Designing a minibinder against an Acidobacteriota ABM domain-containing protein

The target, an ABM domain-containing protein from Acidobacteriota: MFARHVAVKLRPGTLAEFTRVMDNEILPWLRKQKGFLDAITLAVPGGREIVSVSFWDQEESAQVYNSMGYPEVLEILKKILAGTPQVRTFDVVSSTLQKVDLPKTVSSTGRGHRHGDSTTAADRAHRV

The starting binder, 63 residues long: SEETRARIRLLRRYLRRLEREDPGDRERIRIVREAIAALEAGEDIDAVFDRASDKYKAWFRSQ

Backbone model:
């Protein structure tokens, strides 16, 4: 699982407009992208700084969005933003978010989830 | 170039996944295939992705 971290400053007095555009236009479109899991957008209280983090099931999904989908997001937001957003990508190494659960069966370990490793009492009793 | 080859490898991985998991997603598959073919033909990277991005947004808006 991968995260896209986008940091940007808004033009003065545009937070309400940014929030409406995010909720009504960008997030609905983002939910349709292949491999999108979830997103959260944060604002500095009383400030103009925004951090938006989106979560993706695989690196390829995030990178195709970056190349083919994200330019539309920038075009929609161009008149609201003050400057060029800073984009960084991350591996998700720990999460308590339901839609961003690290899969135990298909994770980077490739051995599936810890079911076989944890071995319940029933599994041990079923040793044949 | 090395950048072009890296982008082709990424797009081919994405395409294989689309074809396996969403074979009915024919327009998205076509957009990705066309981008790969254009890169393989030596088209400018920025031009290929600008064109692909335009097709992507048009397709999503029609959904």
């Amino acid at each position: 699982m991968f995260a896209r971290h986008v940091a940007v400053k808004l033009r003065p007095g545009t937070l309400a407009e940014f929030t409406r555009v995010m909720d009504n236009e960008i997030l609905p479109w983002l939910r349709k992208q292949k491999g999108f899991l979830d997103a959260i957008t944060l604002a500095v209280p009383g400030g103009r700084e925004i951090v938006s983090v989106s979560f993706w099931d695989q690196e390829e999904s995030a990178q195709v969005y970056n190349s083919m989908g994200y330019p539309e997001v920038l075009e929609i937001l161009k008149k609201i933003l003050a400057g060029t957003p800073q984009v960084r990508t991350f591996d998700v190494v720990s999460s308590t978010l339901q839609k961003v659960d690290l899969p135990k069966t298909v994770s980077s370990t490739g051995r599936g989830h810890r079911h076989g490793d944890s071995t319940t009492a029933a599994d041990r009793a079923h040793r044949v | 170039s090395e950048e072009t080859r890296a982008r082709i490898r990424l797009l081919r991985r994405y395409l294989r996944r689309l074809e396996r998991e969403d074979p009915g997603d024919r327009e998205r598959i076509r957009i990705v295939r066309e981008a790969i073919a254009a890169l393989e033909a030596g088209e400018d990277i920025d031009a290929v992705f600008d064109r692909a991005s335009d097709k992507y947004k048009a397709w999503f808006r029609s959904q």

The site is mostly helical. The binder's first helix lies against target Lys34 and the stretch from Asp57 to Val64, while its third helix meets target Trp29, Lys32, Met68 and Glu72. All structures and binding effects here are inferred by computation, and none has been measured. Replacements always refer to the binder, and each round is compared with the working design, the best one so far.

Round 1 changes Glu21 to Asp, which is computed to be about neutral. Both acids form a salt bridge from the first helix to target Lys34, so the shorter reach seems sufficient. Glu21 stays.

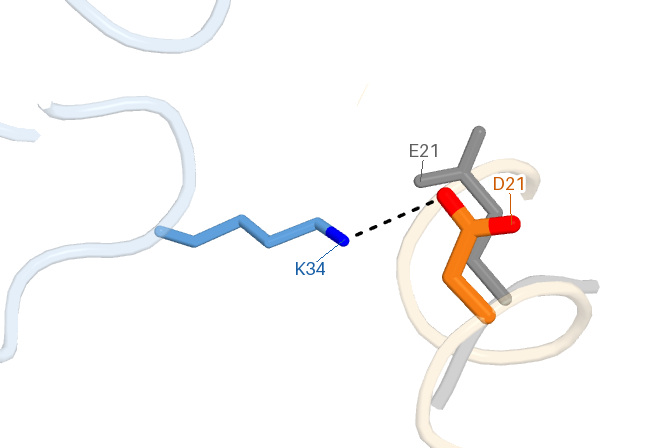
Glu21 to Asp beside target Lys34, with the old side chain gray, the new one orange and the target residue blue. Here and below, any dashes link polar atoms that lie close in one sampled model; a bond that most other predictions lack is treated as absent in the text.

Round 2 combines Leu10 to Thr with Ser53 to Ala and is computed to be strongly favorable. On the first helix, Thr10 keeps leucine's contact with target Gln63, adds a hydrogen bond to it and touches target Glu60. On the third, Ala53 gives up a hydrogen bond to the backbone of target Met68 but still rests against that residue and reaches target Pro71. A hydroxyl plausibly suits the polar patch and a methyl the nonpolar one, though their shares cannot be separated. Both are kept.

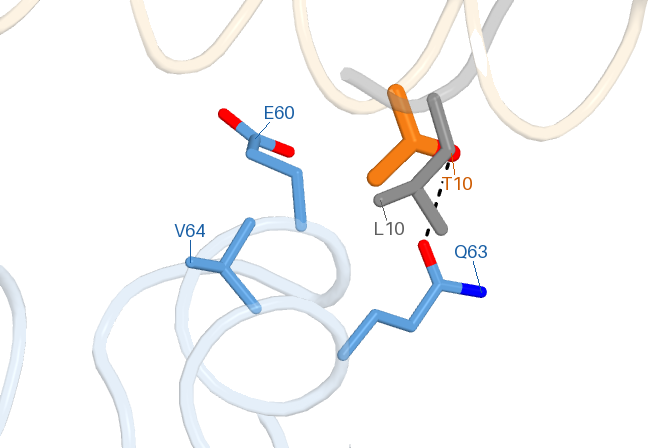
Leu10 to Thr with target Glu60, Gln63 and Val64.

In round 3, Arg13 to Ile is computed to be favorable and joins the working design. This first-helix arginine began with a salt bridge to target Glu60, but by now only leans against it, as isoleucine also does. Binder Glu21 gains packing against target Lys34, yet the contacts offer no clear explanation.

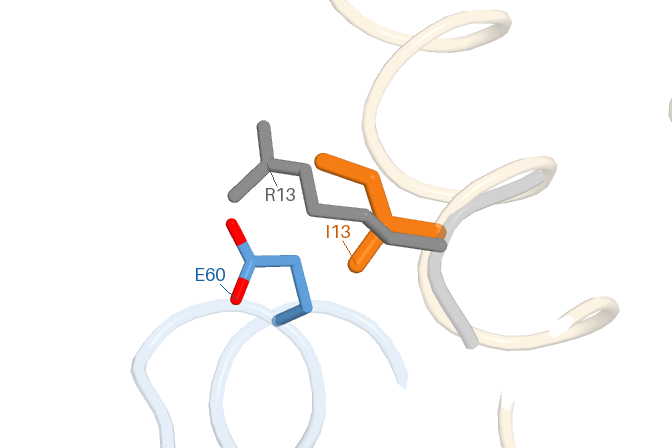
Arg13 to Ile next to target Glu60.

Round 4 takes Trp59 to Tyr and Phe60 to Ile, with a favorable computed result. Trp59 only grazes target Lys32, and Tyr59 has no lasting contact. Ile60 keeps phenylalanine's contacts with target Trp29 and Lys32 while dropping Pro28. Binder Lys57 now reaches target Trp29, and binder Ala53 leaves target Pro71, suggesting that the third helix settles a little differently. Both replacements carry forward.

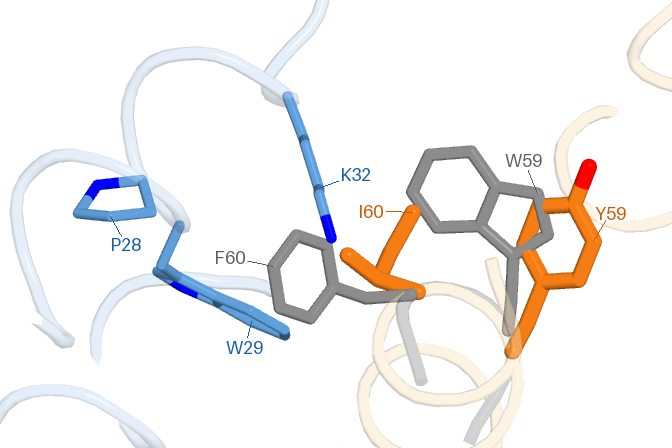
Phe60 to Ile and Trp59 to Tyr with target Pro28, Trp29 and Lys32.

Round 5, Ala53 to Phe with Ile60 to Tyr, is computed to be strongly unfavorable. Position 53 trades target Met68 for Pro71 and Glu72, while Tyr60 adds target Gln33. Binder Tyr56 loses target Gly69, and binder Lys57 loses target Trp29. The added bulk may keep the helix from seating closely, and neither replacement is kept.

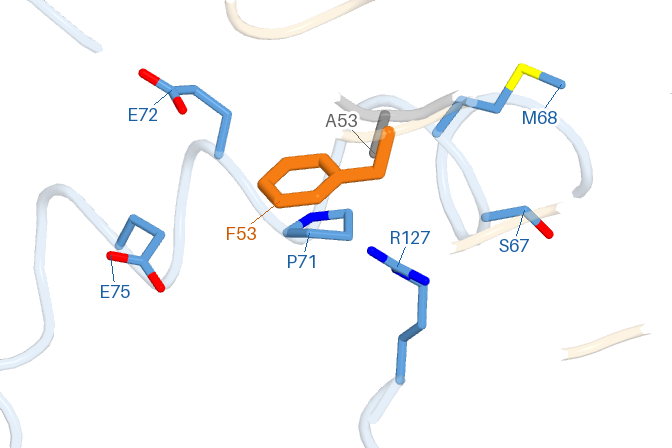
Ala53 to Phe among target residues including Met68, Pro71 and Glu72.

Round 6 pairs Arg7 to His with Thr10 to Tyr, and the computed effect is very unfavorable. The hydrogen bonds from Arg7 to target Ser67 and from Thr10 to target Gln63 disappear. The binder shifts, placing both new residues near target Ala121. Either lost polar contacts or tyrosine's size could be responsible, and the pair is dropped.

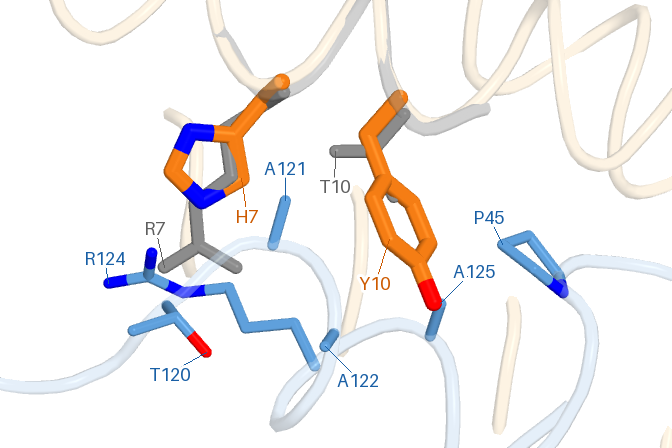
Thr10 to Tyr and Arg7 to His near target Ala121, Ala122, Arg124 and Ala125, with the old binder overlaid on the new pose.

Tyr14 to Gly and Tyr56 to Leu, in round 7, are computed to be highly unfavorable. Tyr14 spreads over the target surface around Ser61 and Val64, whereas glycine merely brushes target Pro71 in a different binding arrangement. Leu56 touches target Val64 and Met68 but lacks tyrosine's contact with Trp29 and hydrogen bond to Gln33. Losing two rings probably costs packing, and glycine may also loosen the first helix. Both tyrosines remain.

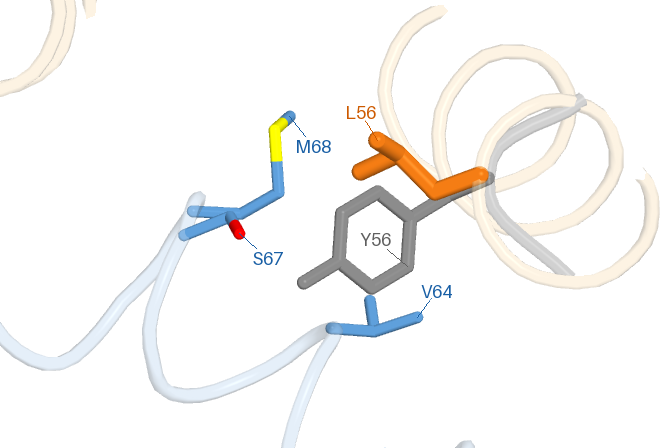
Tyr56 to Leu with target Val64, Ser67 and Met68, the old binder overlaid on the new pose.

Round 8 changes Glu21 to Tyr, which is computed to be strongly unfavorable and is set aside. A neutral ring cannot replace the salt bridge to target Lys34, which may be why the binder can no longer be placed reliably.

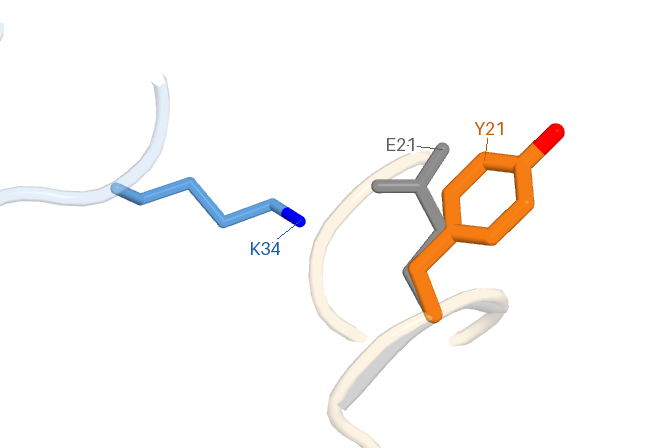
Glu21 to Tyr near target Lys34, with the variant superimposed on the earlier pose.

For round 9, Glu21 to Lys, the computed result is also very unfavorable, and no dependable arrangement emerges. In the earlier pose, lysine would put a positive charge beside target Lys34. Since Asp is tolerated and Tyr and Lys are not, this position appears to need an acid. Glu21 is retained.

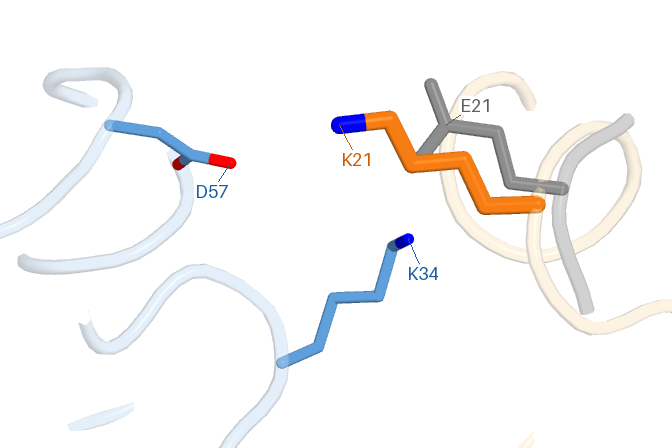
Glu21 to Lys near target Lys34 and Asp57, superimposed on the earlier pose.

Round 10 takes Phe49 to Glu and is computed to be sharply unfavorable. The third-helix phenylalanine covers target Ser67 and Met68, while the variant's placement is uncertain. A carboxylate is probably costly to bury against methionine, so Phe49 stays.

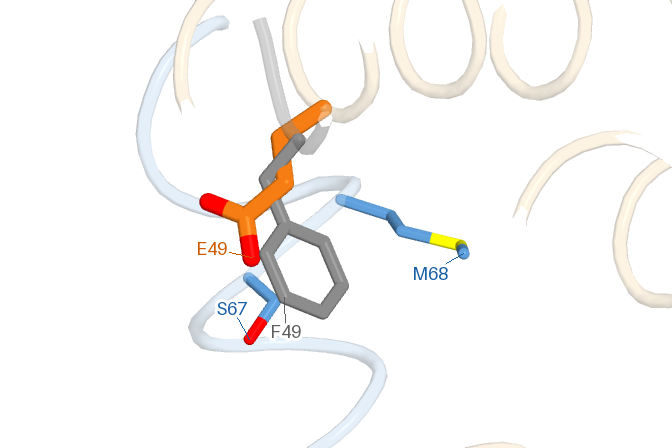
Phe49 to Glu with target Ser67 and Met68.

In round 11, Val32 to Ile with Ile60 to Ser is computed to be strongly unfavorable and is discarded. Val32, on the second helix, only skims target Met68, while Ile60 lies against target Trp29 and Lys32. Serine would remove most of that nonpolar surface, a tentative explanation given two replacements and no reliable model of the complex.

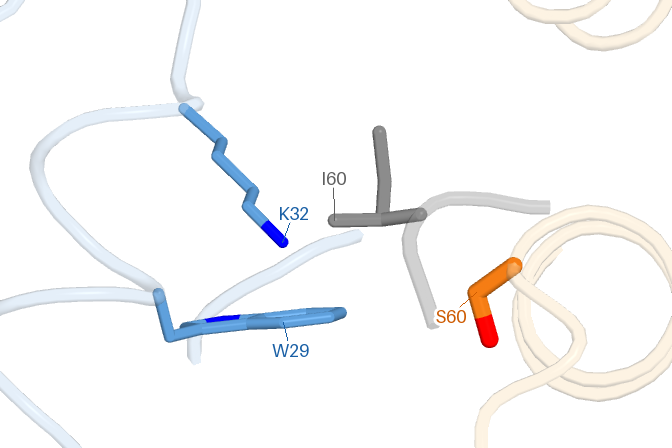
Ile60 to Ser with target Trp29 and Lys32, superimposed on the earlier pose.

Round 12 brings Arg17 to Asn and Arg61 to Val, with a very unfavorable computed outcome. Arg17 forms salt bridges to target Asp57 and Glu60 and a hydrogen bond to target Ser61. Arg61 pairs with target Glu72 and rests on Trp29. The variant binds differently in the model, with Asn17 making no stable contact and Val61 just grazing target Glu60. These charge pairs may orient the two helices, and both arginines are kept.

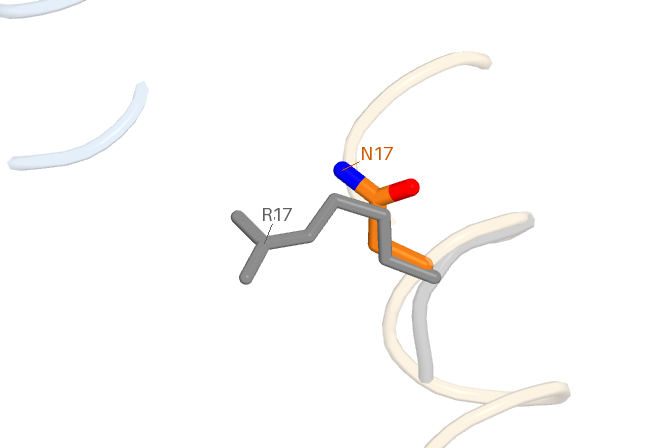
Arg17 to Asn, with the old binder overlaid on the new pose and no target residue near enough to draw.

Round 13 changes Tyr56 to Trp and is computed to be favorable. Tryptophan preserves the contacts with target Trp29 and Met68 and the hydrogen bond to Gln33, while exchanging target Gly69 for Val64. The larger indole seems to fill this nonpolar patch better while still offering a hydrogen bond donor. Although binder Lys57 loses contact with target Trp29, Trp56 enters the working design.

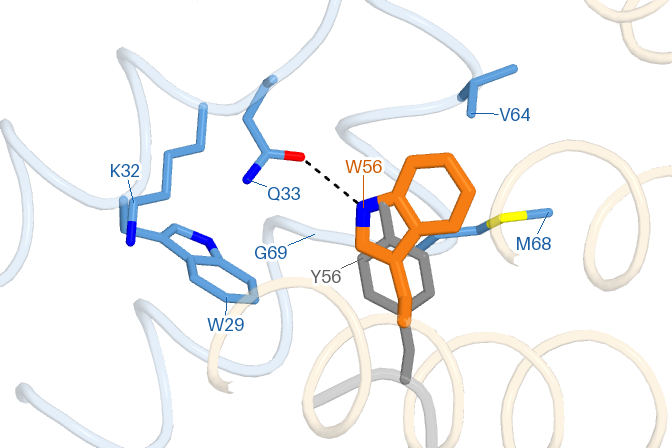
Tyr56 to Trp among target residues including Trp29, Gln33, Val64 and Met68.

Thr10 to Asp and Leu18 to Ala, in round 14, make little computed difference. Asp10 keeps the hydrogen bond to target Gln63 but sits near the like charge of target Glu60, and Ala18 loses leucine's contact with target Lys34. New contacts, including binder Arg28 against target Lys34 and binder Ile31 against target Met68, may compensate. The working design is unchanged.

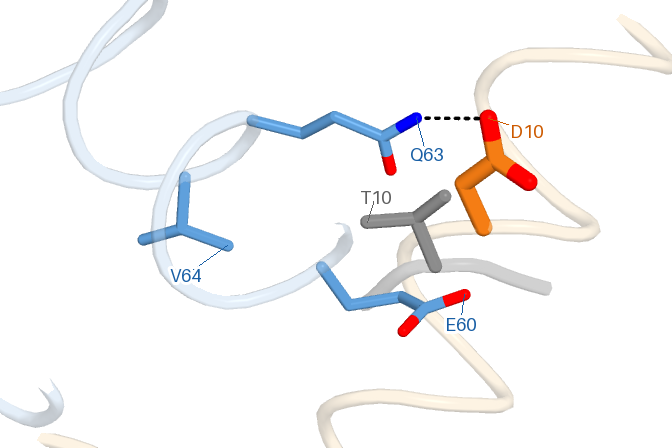
Thr10 to Asp with target Glu60, Gln63 and Val64.

Round 15 combines Ile13 to Tyr with Trp56 to Ile and is computed to be strongly unfavorable. Tyr13 still touches target Glu60 and adds a hydrogen bond to Gln58. Ile56, however, holds only target Met68, losing Trp29, Val64 and the bond to Gln33. That loss looks the likelier cause, though it is not isolated. Neither replacement is adopted.

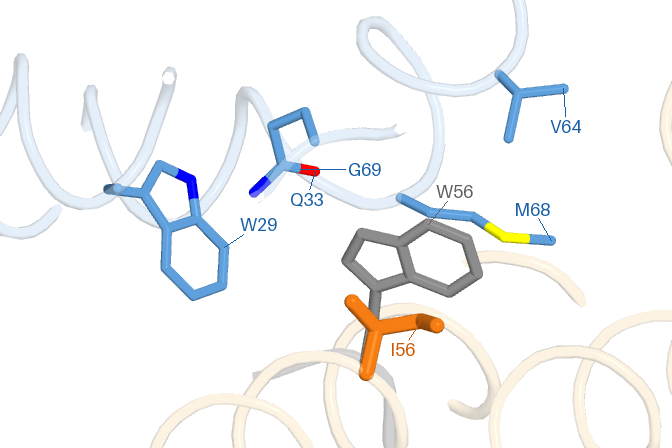
Trp56 to Ile with target Trp29, Gln33, Val64, Met68 and Gly69.

In round 16, Thr10 to Leu with Ile60 to Ala gives a highly unfavorable computed result. Leu10 touches the same target residues as threonine but cannot hydrogen bond to Gln63, and Ala60 reaches target Trp29 but no longer Lys32. Binder Arg7 also loses its bond to target Ser67. Both ends of the interface appear to suffer, and the pair is dropped.

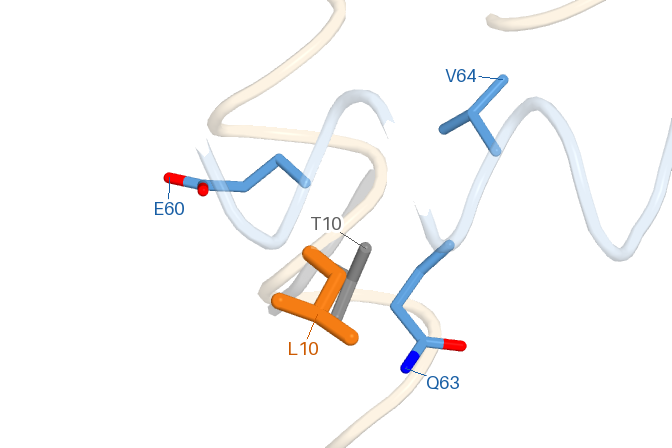
Thr10 to Leu with target Glu60, Gln63 and Val64.

Round 17, Ile31 to Lys with Arg61 to Asn, is computed to be very unfavorable and is not kept. Second-helix Ile31 has only a glancing contact with target Met68, and lysine has no steady one. Asn61 loses target Trp29 and the salt bridge to Glu72, while binder Trp56 loses target Gln33 and Val64. Arginine's length and charge may help hold the third helix down, although Lys31 could contribute too.

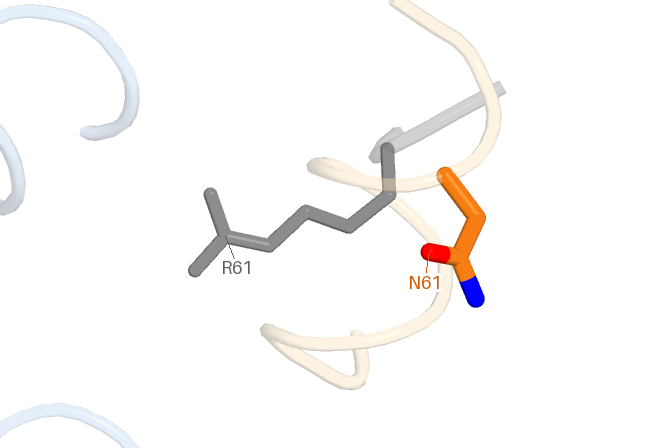
Arg61 to Asn, with the old binder overlaid on the new pose and no target residue near enough to draw.

Round 18 takes Tyr14 to His and Glu21 to Arg, and the computed effect is strongly unfavorable. The complex cannot be modelled with confidence. Histidine would offer less surface to target Ser61 and Val64, and arginine reverses the charge facing target Lys34, consistent with the apparent need for an acid there. Neither is carried forward.

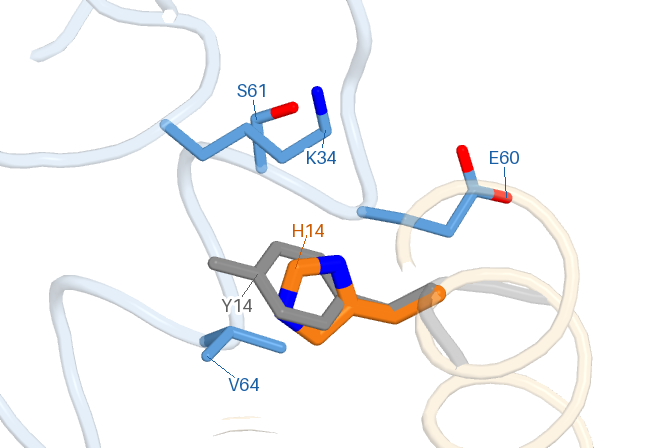
Tyr14 to His with target Lys34, Glu60, Ser61 and Val64, superimposed on the earlier pose.

The best design overall comes from round 13 and carries Leu10 to Thr, Arg13 to Ile, Ser53 to Ala, Tyr56 to Trp, Trp59 to Tyr and Phe60 to Ile. It is computed to be far more favorable than the start, with a confidently predicted interface.

Its sequence: SEETRARIRTLRIYLRRLEREDPGDRERIRIVREAIAALEAGEDIDAVFDRAADKWKAYIRSQ

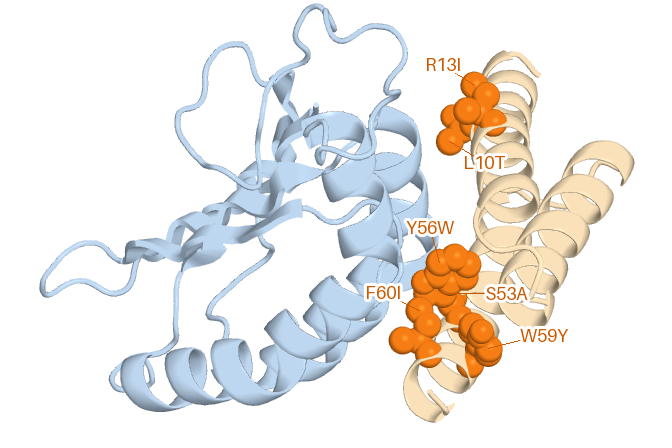
The whole final complex, with the target pale blue, the binder pale orange and side chains that differ from the start as orange spheres.

Against this target, the predictions favor nonpolar coverage of its Trp29, Val64 and Met68. On the binder, that means Phe at 49 and a large aromatic hydrogen bond donor at 56, with Trp ahead of Tyr. Paired replacements also suggest a small residue at 53 and a medium-sized hydrophobe such as Ile at 60.

Around that patch, the predictions favor an acid at binder position 21 facing target Lys34, and Ile over Arg at 13. Less directly, they support a small hydrogen-bonding residue at 10 for target Gln63, Tyr at 14, and arginines at 17 and 61 for target Asp57 and Glu72. They most clearly disfavor losing the acid at 21 or adding one at 49. Bulk at 10 or 53, an aliphatic residue at 56 and a very small one at 60 also look worth avoiding, though that evidence comes only from combined replacements.